Variants of a nanobody against a head-tail adaptor protein

The starting design is a nanobody modelled against a head-tail adaptor protein from Hyphomicrobiales, where it sits on a surface made mostly of strands. The structures and binding effects described here, however plausible, are only predictions.

Target sequence: MSGIGALRHRLTHQTPLEVPDGAGGVARSFISVDMLWGAVEEVSTAYGLGEDRPRAARVLRVTVRAPNTIAAGDRLIHAGRVLAVESIIDADGRGRFHRIRCSEEQA

Starting nanobody: EVQLVESGGGVVQPGGSLRLSCAASGFTVSGSALYWYRQAAGIERELIASILSSGSTDYVKSVKGRFTISRDNSENTMYLQMNSLRAEDTGLYYCAKLNLSDLLYRLKSEESLFYWGQGTLVTVSS

This is the structural model for those sequences.
């Protein structure tokens, strides 16, 4: 289990919320709710299969301490980069760490 | 019971300064994400400044460099120092605390996501 002792990356946790869009509907926005320390590892670079237009995406594994409020659909900001949270699992089977799969879409 | 009480609003001339206070009870400001919103007549509330439990701050472009969010943990109070005030800063100013109690909730409106104070009025006019 690499990276647990290296929780040295600063992460800003953002959660989605709906805000009025001015046209009678809502738009999705994000608000910063917490700062966490974590390990960040790049796993792969992948293209988005099944999309109308392929885009490169970096797949990252982020490890943080539990408890936390991070959920799928949230964002983690790492060094100005936006990491979309896709899934979370119990990293050590003991509930002390979460392993989070994230993607970063390349422009 | 979580309560937020704003104070320090008033009438000020353009270019002037005000310091708003948000006195908190039922929680500690040091362990919380806290926010300032403002609402001008006829428009939706807008987020203008945030301070996270870490001390990290952020501001919208229209106030950056003029406003400073801070807190005093010993007084359990958050502040907004407003300098170089302009007519467009006129509005009702609210403090807010995140109402995030568990890992399960998704996509919420601002009204349901926060505990709100009742607001303090700031009027910038000559």

Residues are numbered sequentially along each chain, not by an antibody scheme. The binder's Y35, L47 and F114 gather around target I31, while its CDR2 loop lies along target S32 to M35 and reaches R10. Its CDR3 loop touches target L17, V19, V33 and T69, and forms a backbone-to-backbone hydrogen bond with target E18. Every mutation is in the binder, and each variant is built on, and compared with, the best design so far.

D58E lengthens an acidic CDR2 side chain that has no lasting contact with the target. Predicted binding moves upward, and the mutation is kept. E58 hydrogen-bonds to target S32, probably thanks to its extra reach, and binder S53 gains hydrogen bonds to the backbone of target V33.

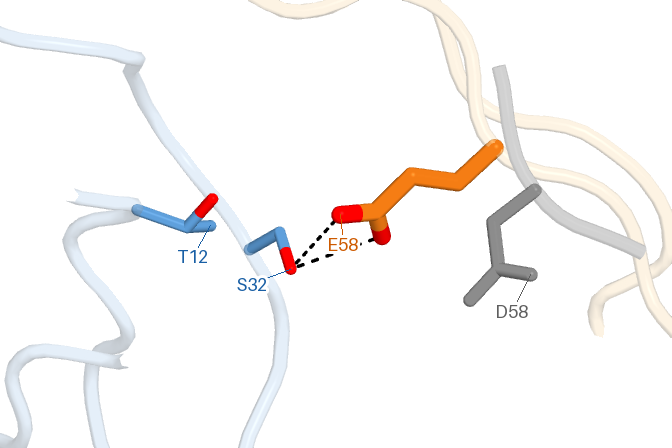
D58E beside target T12 and S32, with the old side chain gray, the new one orange and target residues blue. Only one of the repeated predictions is pictured each time, with dashes for its possible hydrogen bonds; only those that persist from model to model count as bonds in the text.

L52N and S56E together replace a leucine resting on target S32, V33 and D34 and a serine hydrogen-bonded to target R10. Modelled engagement wanes sharply. No reliable pose emerges, so neither the contacts nor each mutation's share of the loss can be worked out.

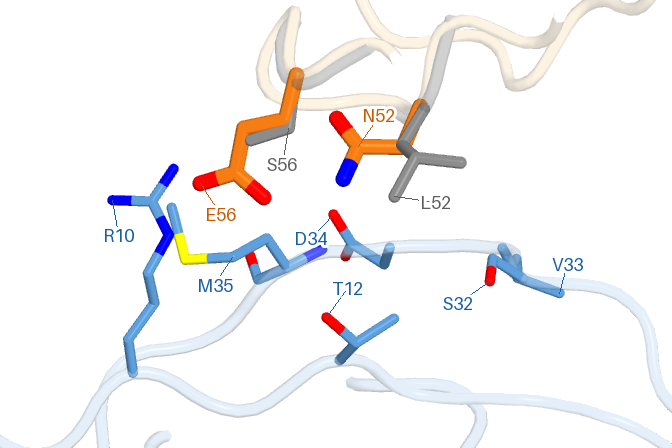
L52N and S56E laid onto the earlier design's pose, with target R10, T12 and S32 to M35.

E110L puts leucine in place of a CDR3 glutamate lying against target L17 and V19. The prediction is a probable wash, and E110 stays. The leucine touches only target L17, so greater hydrophobicity alone seems to buy little.

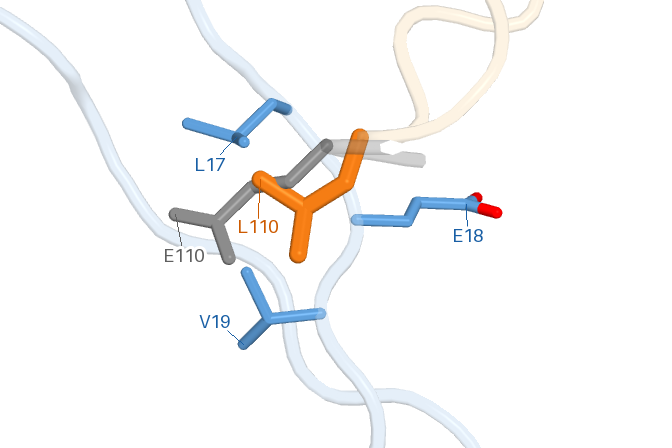
E110L with target L17, E18 and V19.

L103Y swaps a CDR3 leucine that touches target T69 for a larger aromatic residue. It yields a binder predicted to match the best design so far, and is not kept. The tyrosine finds no stable partner, which suggests that this position contributes little at this stage.

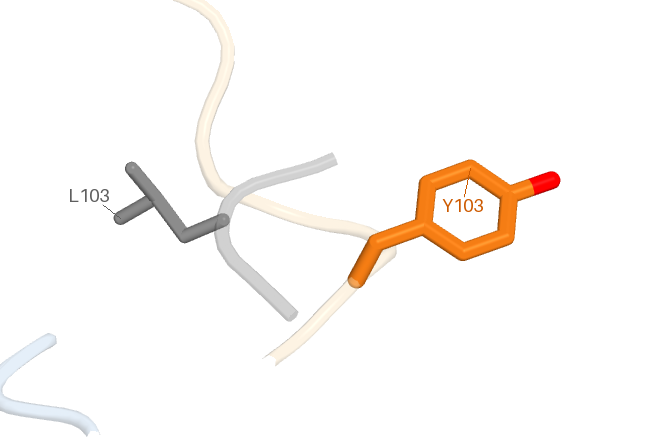
L103Y, with the old binder laid onto the new pose and no target residue near enough to draw.

D102G removes a CDR3 side chain with no regular target contact. With it, predicted affinity rises, and the mutation is carried forward. Glycine makes no contact either, but binder L103 now meets target V33, binder L104 meets target T69 and binder K108 leans on target E18, while binder S53 loses its bonds to target V33. Glycine's flexibility may let the loop settle more closely.

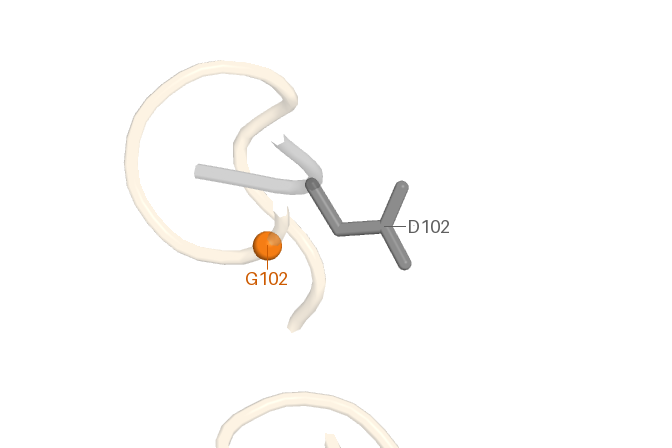
D102G, with no target residue near enough to draw.

S54P places proline where a CDR2 serine rests on target M35. Predicted binding moves in neither direction, so serine stays. Proline keeps the same contact, and the loop apparently tolerates its rigidity.

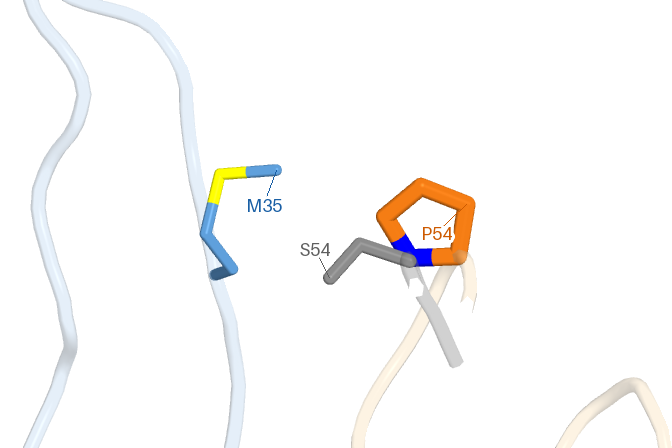
S54P with target M35.

L113H changes a CDR3 leucine that only grazes target T15, L17 and I31. Computed engagement wanes. Histidine settles against target L17, but the binder's E44, L98 and L103 lose contact with target P20, V33 and T15, respectively. Accommodating the polar ring may disturb packing elsewhere.

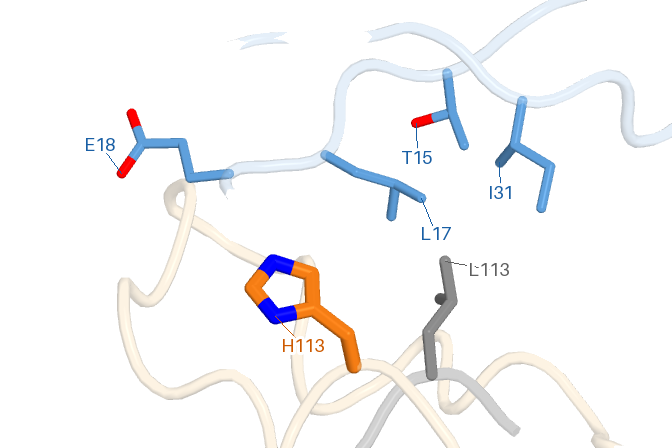
L113H with target T15, L17, E18 and I31.

L52G strips away the side chain covering target S32, V33 and D34. The prediction is a probable impairment. Glycine hardly reaches the strand, and binder S54 and L103 lose contacts too. Binder S53 gains hydrogen bonds to target D34, but these apparently cannot replace the leucine's packing.

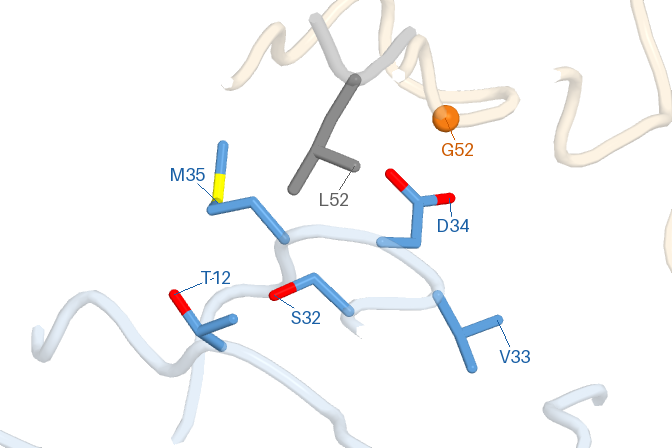
L52G with target T12 and S32 to M35.

S109K puts a long, positive side chain at a CDR3 position that just brushes target L17 and E18. It yields a binder of equivalent predicted strength and is set aside. Lysine touches the same pair just as lightly, so its charge probably goes unused.

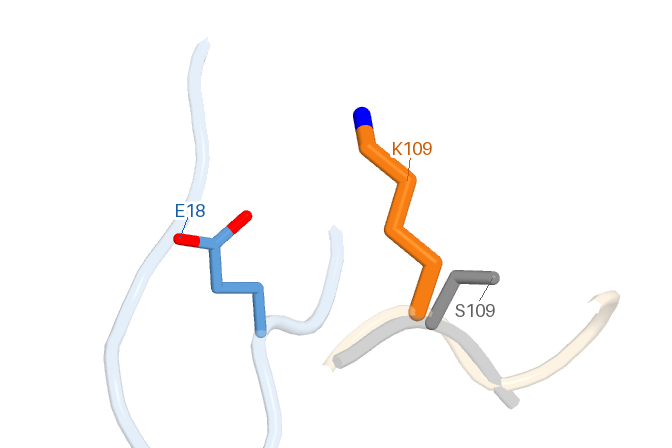
S109K with target E18.

L103M alters a leucine that by now sits against target T15, V33 and T69. With methionine, expected affinity falls. The same target residues remain in touch, so the contacts do not explain the loss.

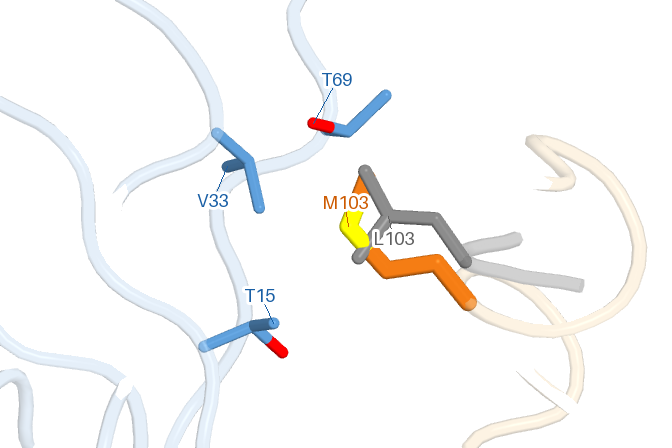
L103M with target T15, V33 and T69.

G31D and E110Y change a CDR1 glycine with no settled contact and the glutamate that now rests only on target L17. Predicted binding goes up, and both are kept. Y110 spans target L17, V19 and P20, binder K108 gains target P16, and binder F114 gains target L17, while D31 finds no partner. A broad ring on this nonpolar patch is a plausible reason, although neither mutation is tested alone.

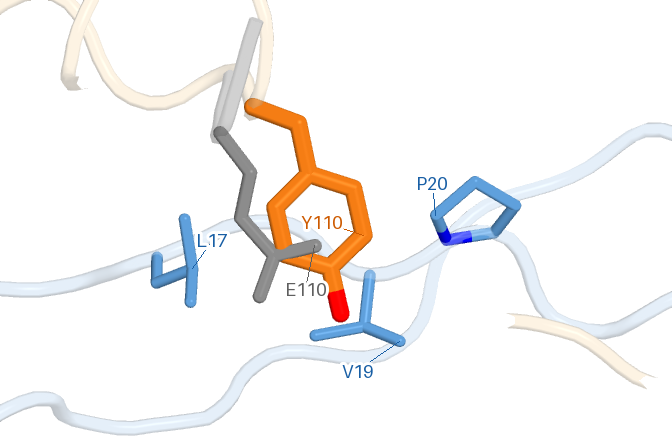
E110Y with target L17, V19 and P20.

Y35I replaces a CDR1 tyrosine that presses on target I31 and hydrogen-bonds to the backbone of target S32. Modelled engagement weakens. Isoleucine holds neither contact, probably because it is shorter and has no hydroxyl, and binder Y110 loses touch with target P20.

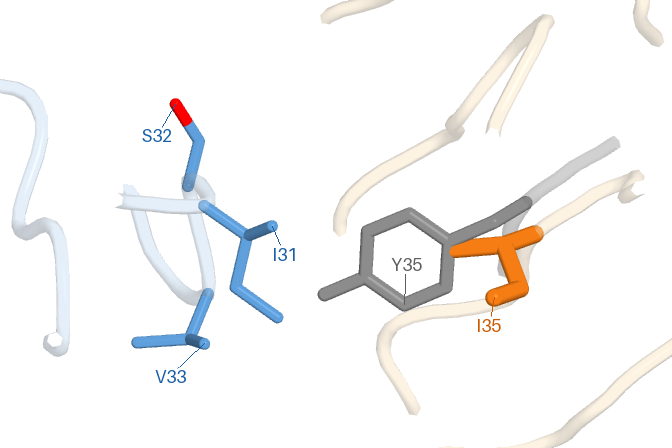
Y35I with target I31, S32 and V33.

S54W puts a bulky ring system in place of the serine next to target M35. The computed result is a probable wash, and serine is retained. Tryptophan reaches target W37 as well as M35, a reminder that extra contact need not improve a prediction.

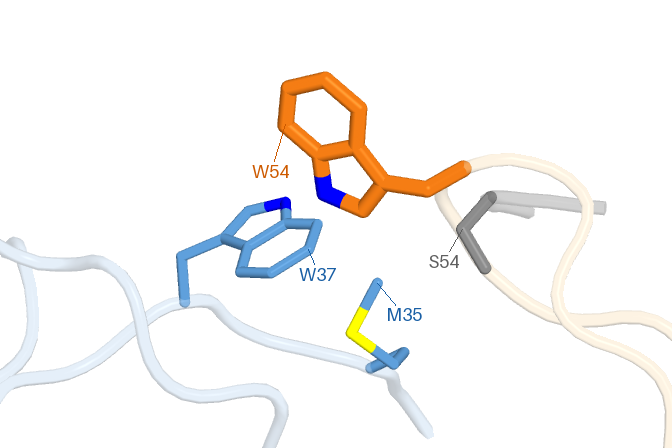
S54W with target M35 and W37.

L52K brings a positive charge to the position covering target S32, V33 and D34. It yields a binder predicted to be looser. Lysine forms a salt bridge with target D34 and a hydrogen bond to the backbone of target M35, but the pose shifts, and binder Y37 takes over from Y35 at target I31 and S32. The rearrangement seems to cost more than the new bonds return.

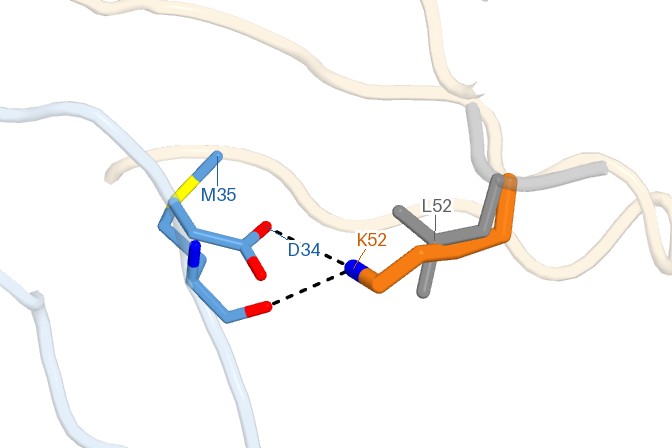
L52K with target D34 and M35, the old binder laid onto the new pose.

L103Y and S109G together change the leucine on target T15, V33 and T69 and the serine skimming target L17 and E18. With this pair, predicted affinity falls steeply. Y103 gains hydrogen bonds to target H13 and the backbone of T69 but leaves target V33, while G109 remains peripheral. L103Y was neutral before the leucine had reached target V33, so that lost contact may matter, or glycine may loosen the loop. This variant cannot separate the two.

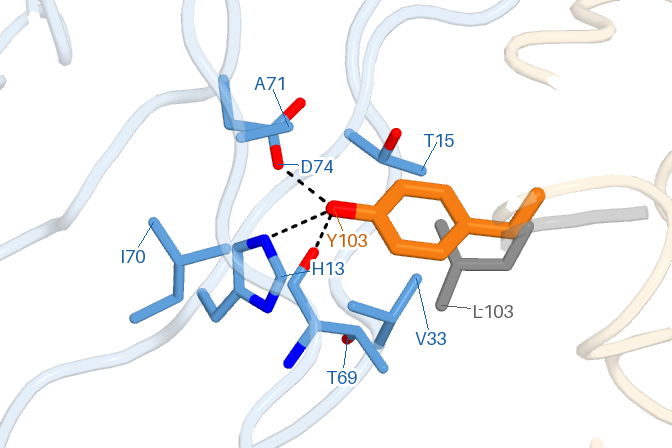
L103Y with target H13, T15, V33, T69 and nearby residues.

R106N shortens a CDR3 arginine that forms a salt bridge with target D74, lies against target A71, and hydrogen-bonds to target T15 and the backbone of T69. The prediction points to impairment. Asparagine keeps none of this network, presumably for lack of both reach and charge.

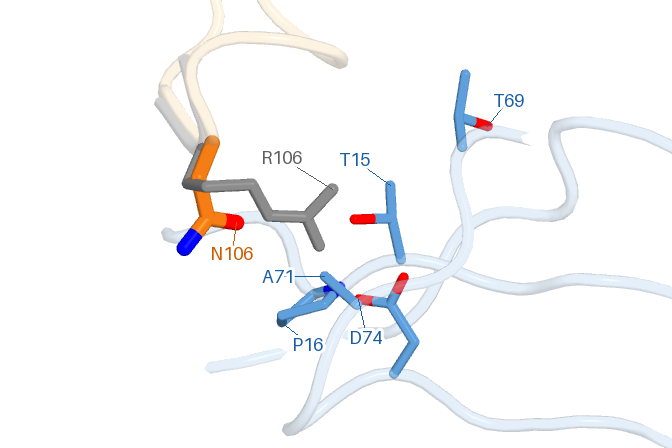
R106N with target T15, P16, T69, A71 and D74.

Y35I and L52Y replace the tyrosine at target I31 and S32 and the leucine at target S32, V33 and D34. Predicted binding moves sharply downward. I35 again has no stable contact, and Y52 sits further along the strand, on target V33, D34 and M35. The drop exceeds that of Y35I alone, suggesting that L52Y adds harm in this pairing.

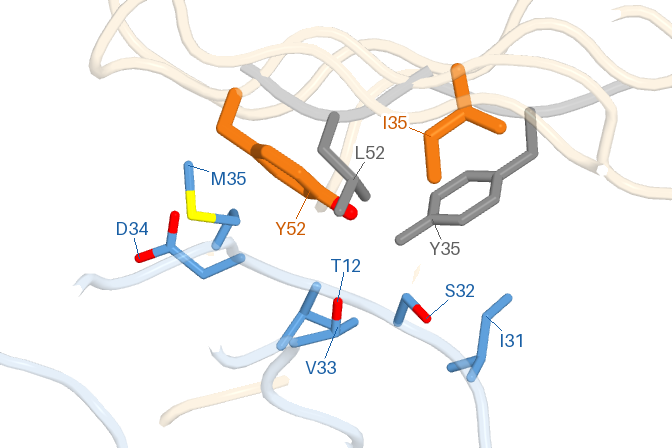
L52Y and Y35I with target T12 and I31 to M35.

The best design overall carries D58E, D102G, G31D and E110Y. It is predicted to bind far better than the start, and its interface is modelled with confidence.

Final nanobody: EVQLVESGGGVVQPGGSLRLSCAASGFTVSDSALYWYRQAAGIERELIASILSSGSTEYVKSVKGRFTISRDNSENTMYLQMNSLRAEDTGLYYCAKLNLSGLLYRLKSYESLFYWGQGTLVTVSS

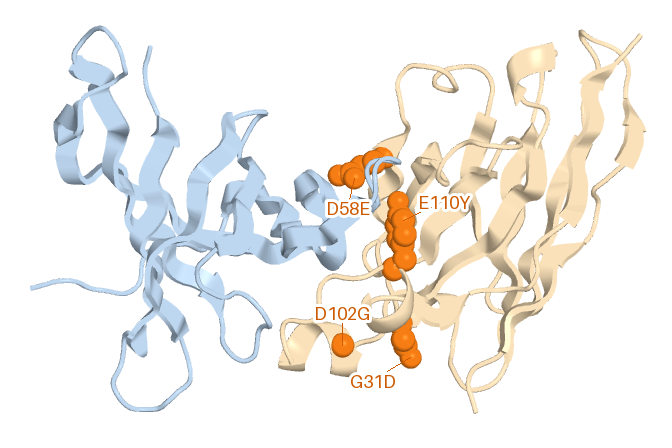
The final complex, with the target pale blue, the binder pale orange and side chains that differ from the start as orange spheres.

The predictions favor a binder that covers the target strand from I31 to M35 with well-fitted side chains. That means tyrosine at binder position 35, for packing plus a hydrogen bond to the backbone, leucine at 52, and glutamate at 58 to reach target S32. In CDR3 they favor glycine at 102, leucine at 103 against target T15, V33 and T69, and arginine at 106 to pair with target D74. Tyrosine at 110, over target L17, V19 and P20, is also favored, at least alongside G31D.

The changes to avoid are shortening binder Y35 or R106, trading binder L52 for glycine or lysine, and putting methionine at 103 or histidine at 113, even when a new contact comes with the change. Binder positions 54 and 109 tolerate the single mutations tried, but show no predicted gain from them.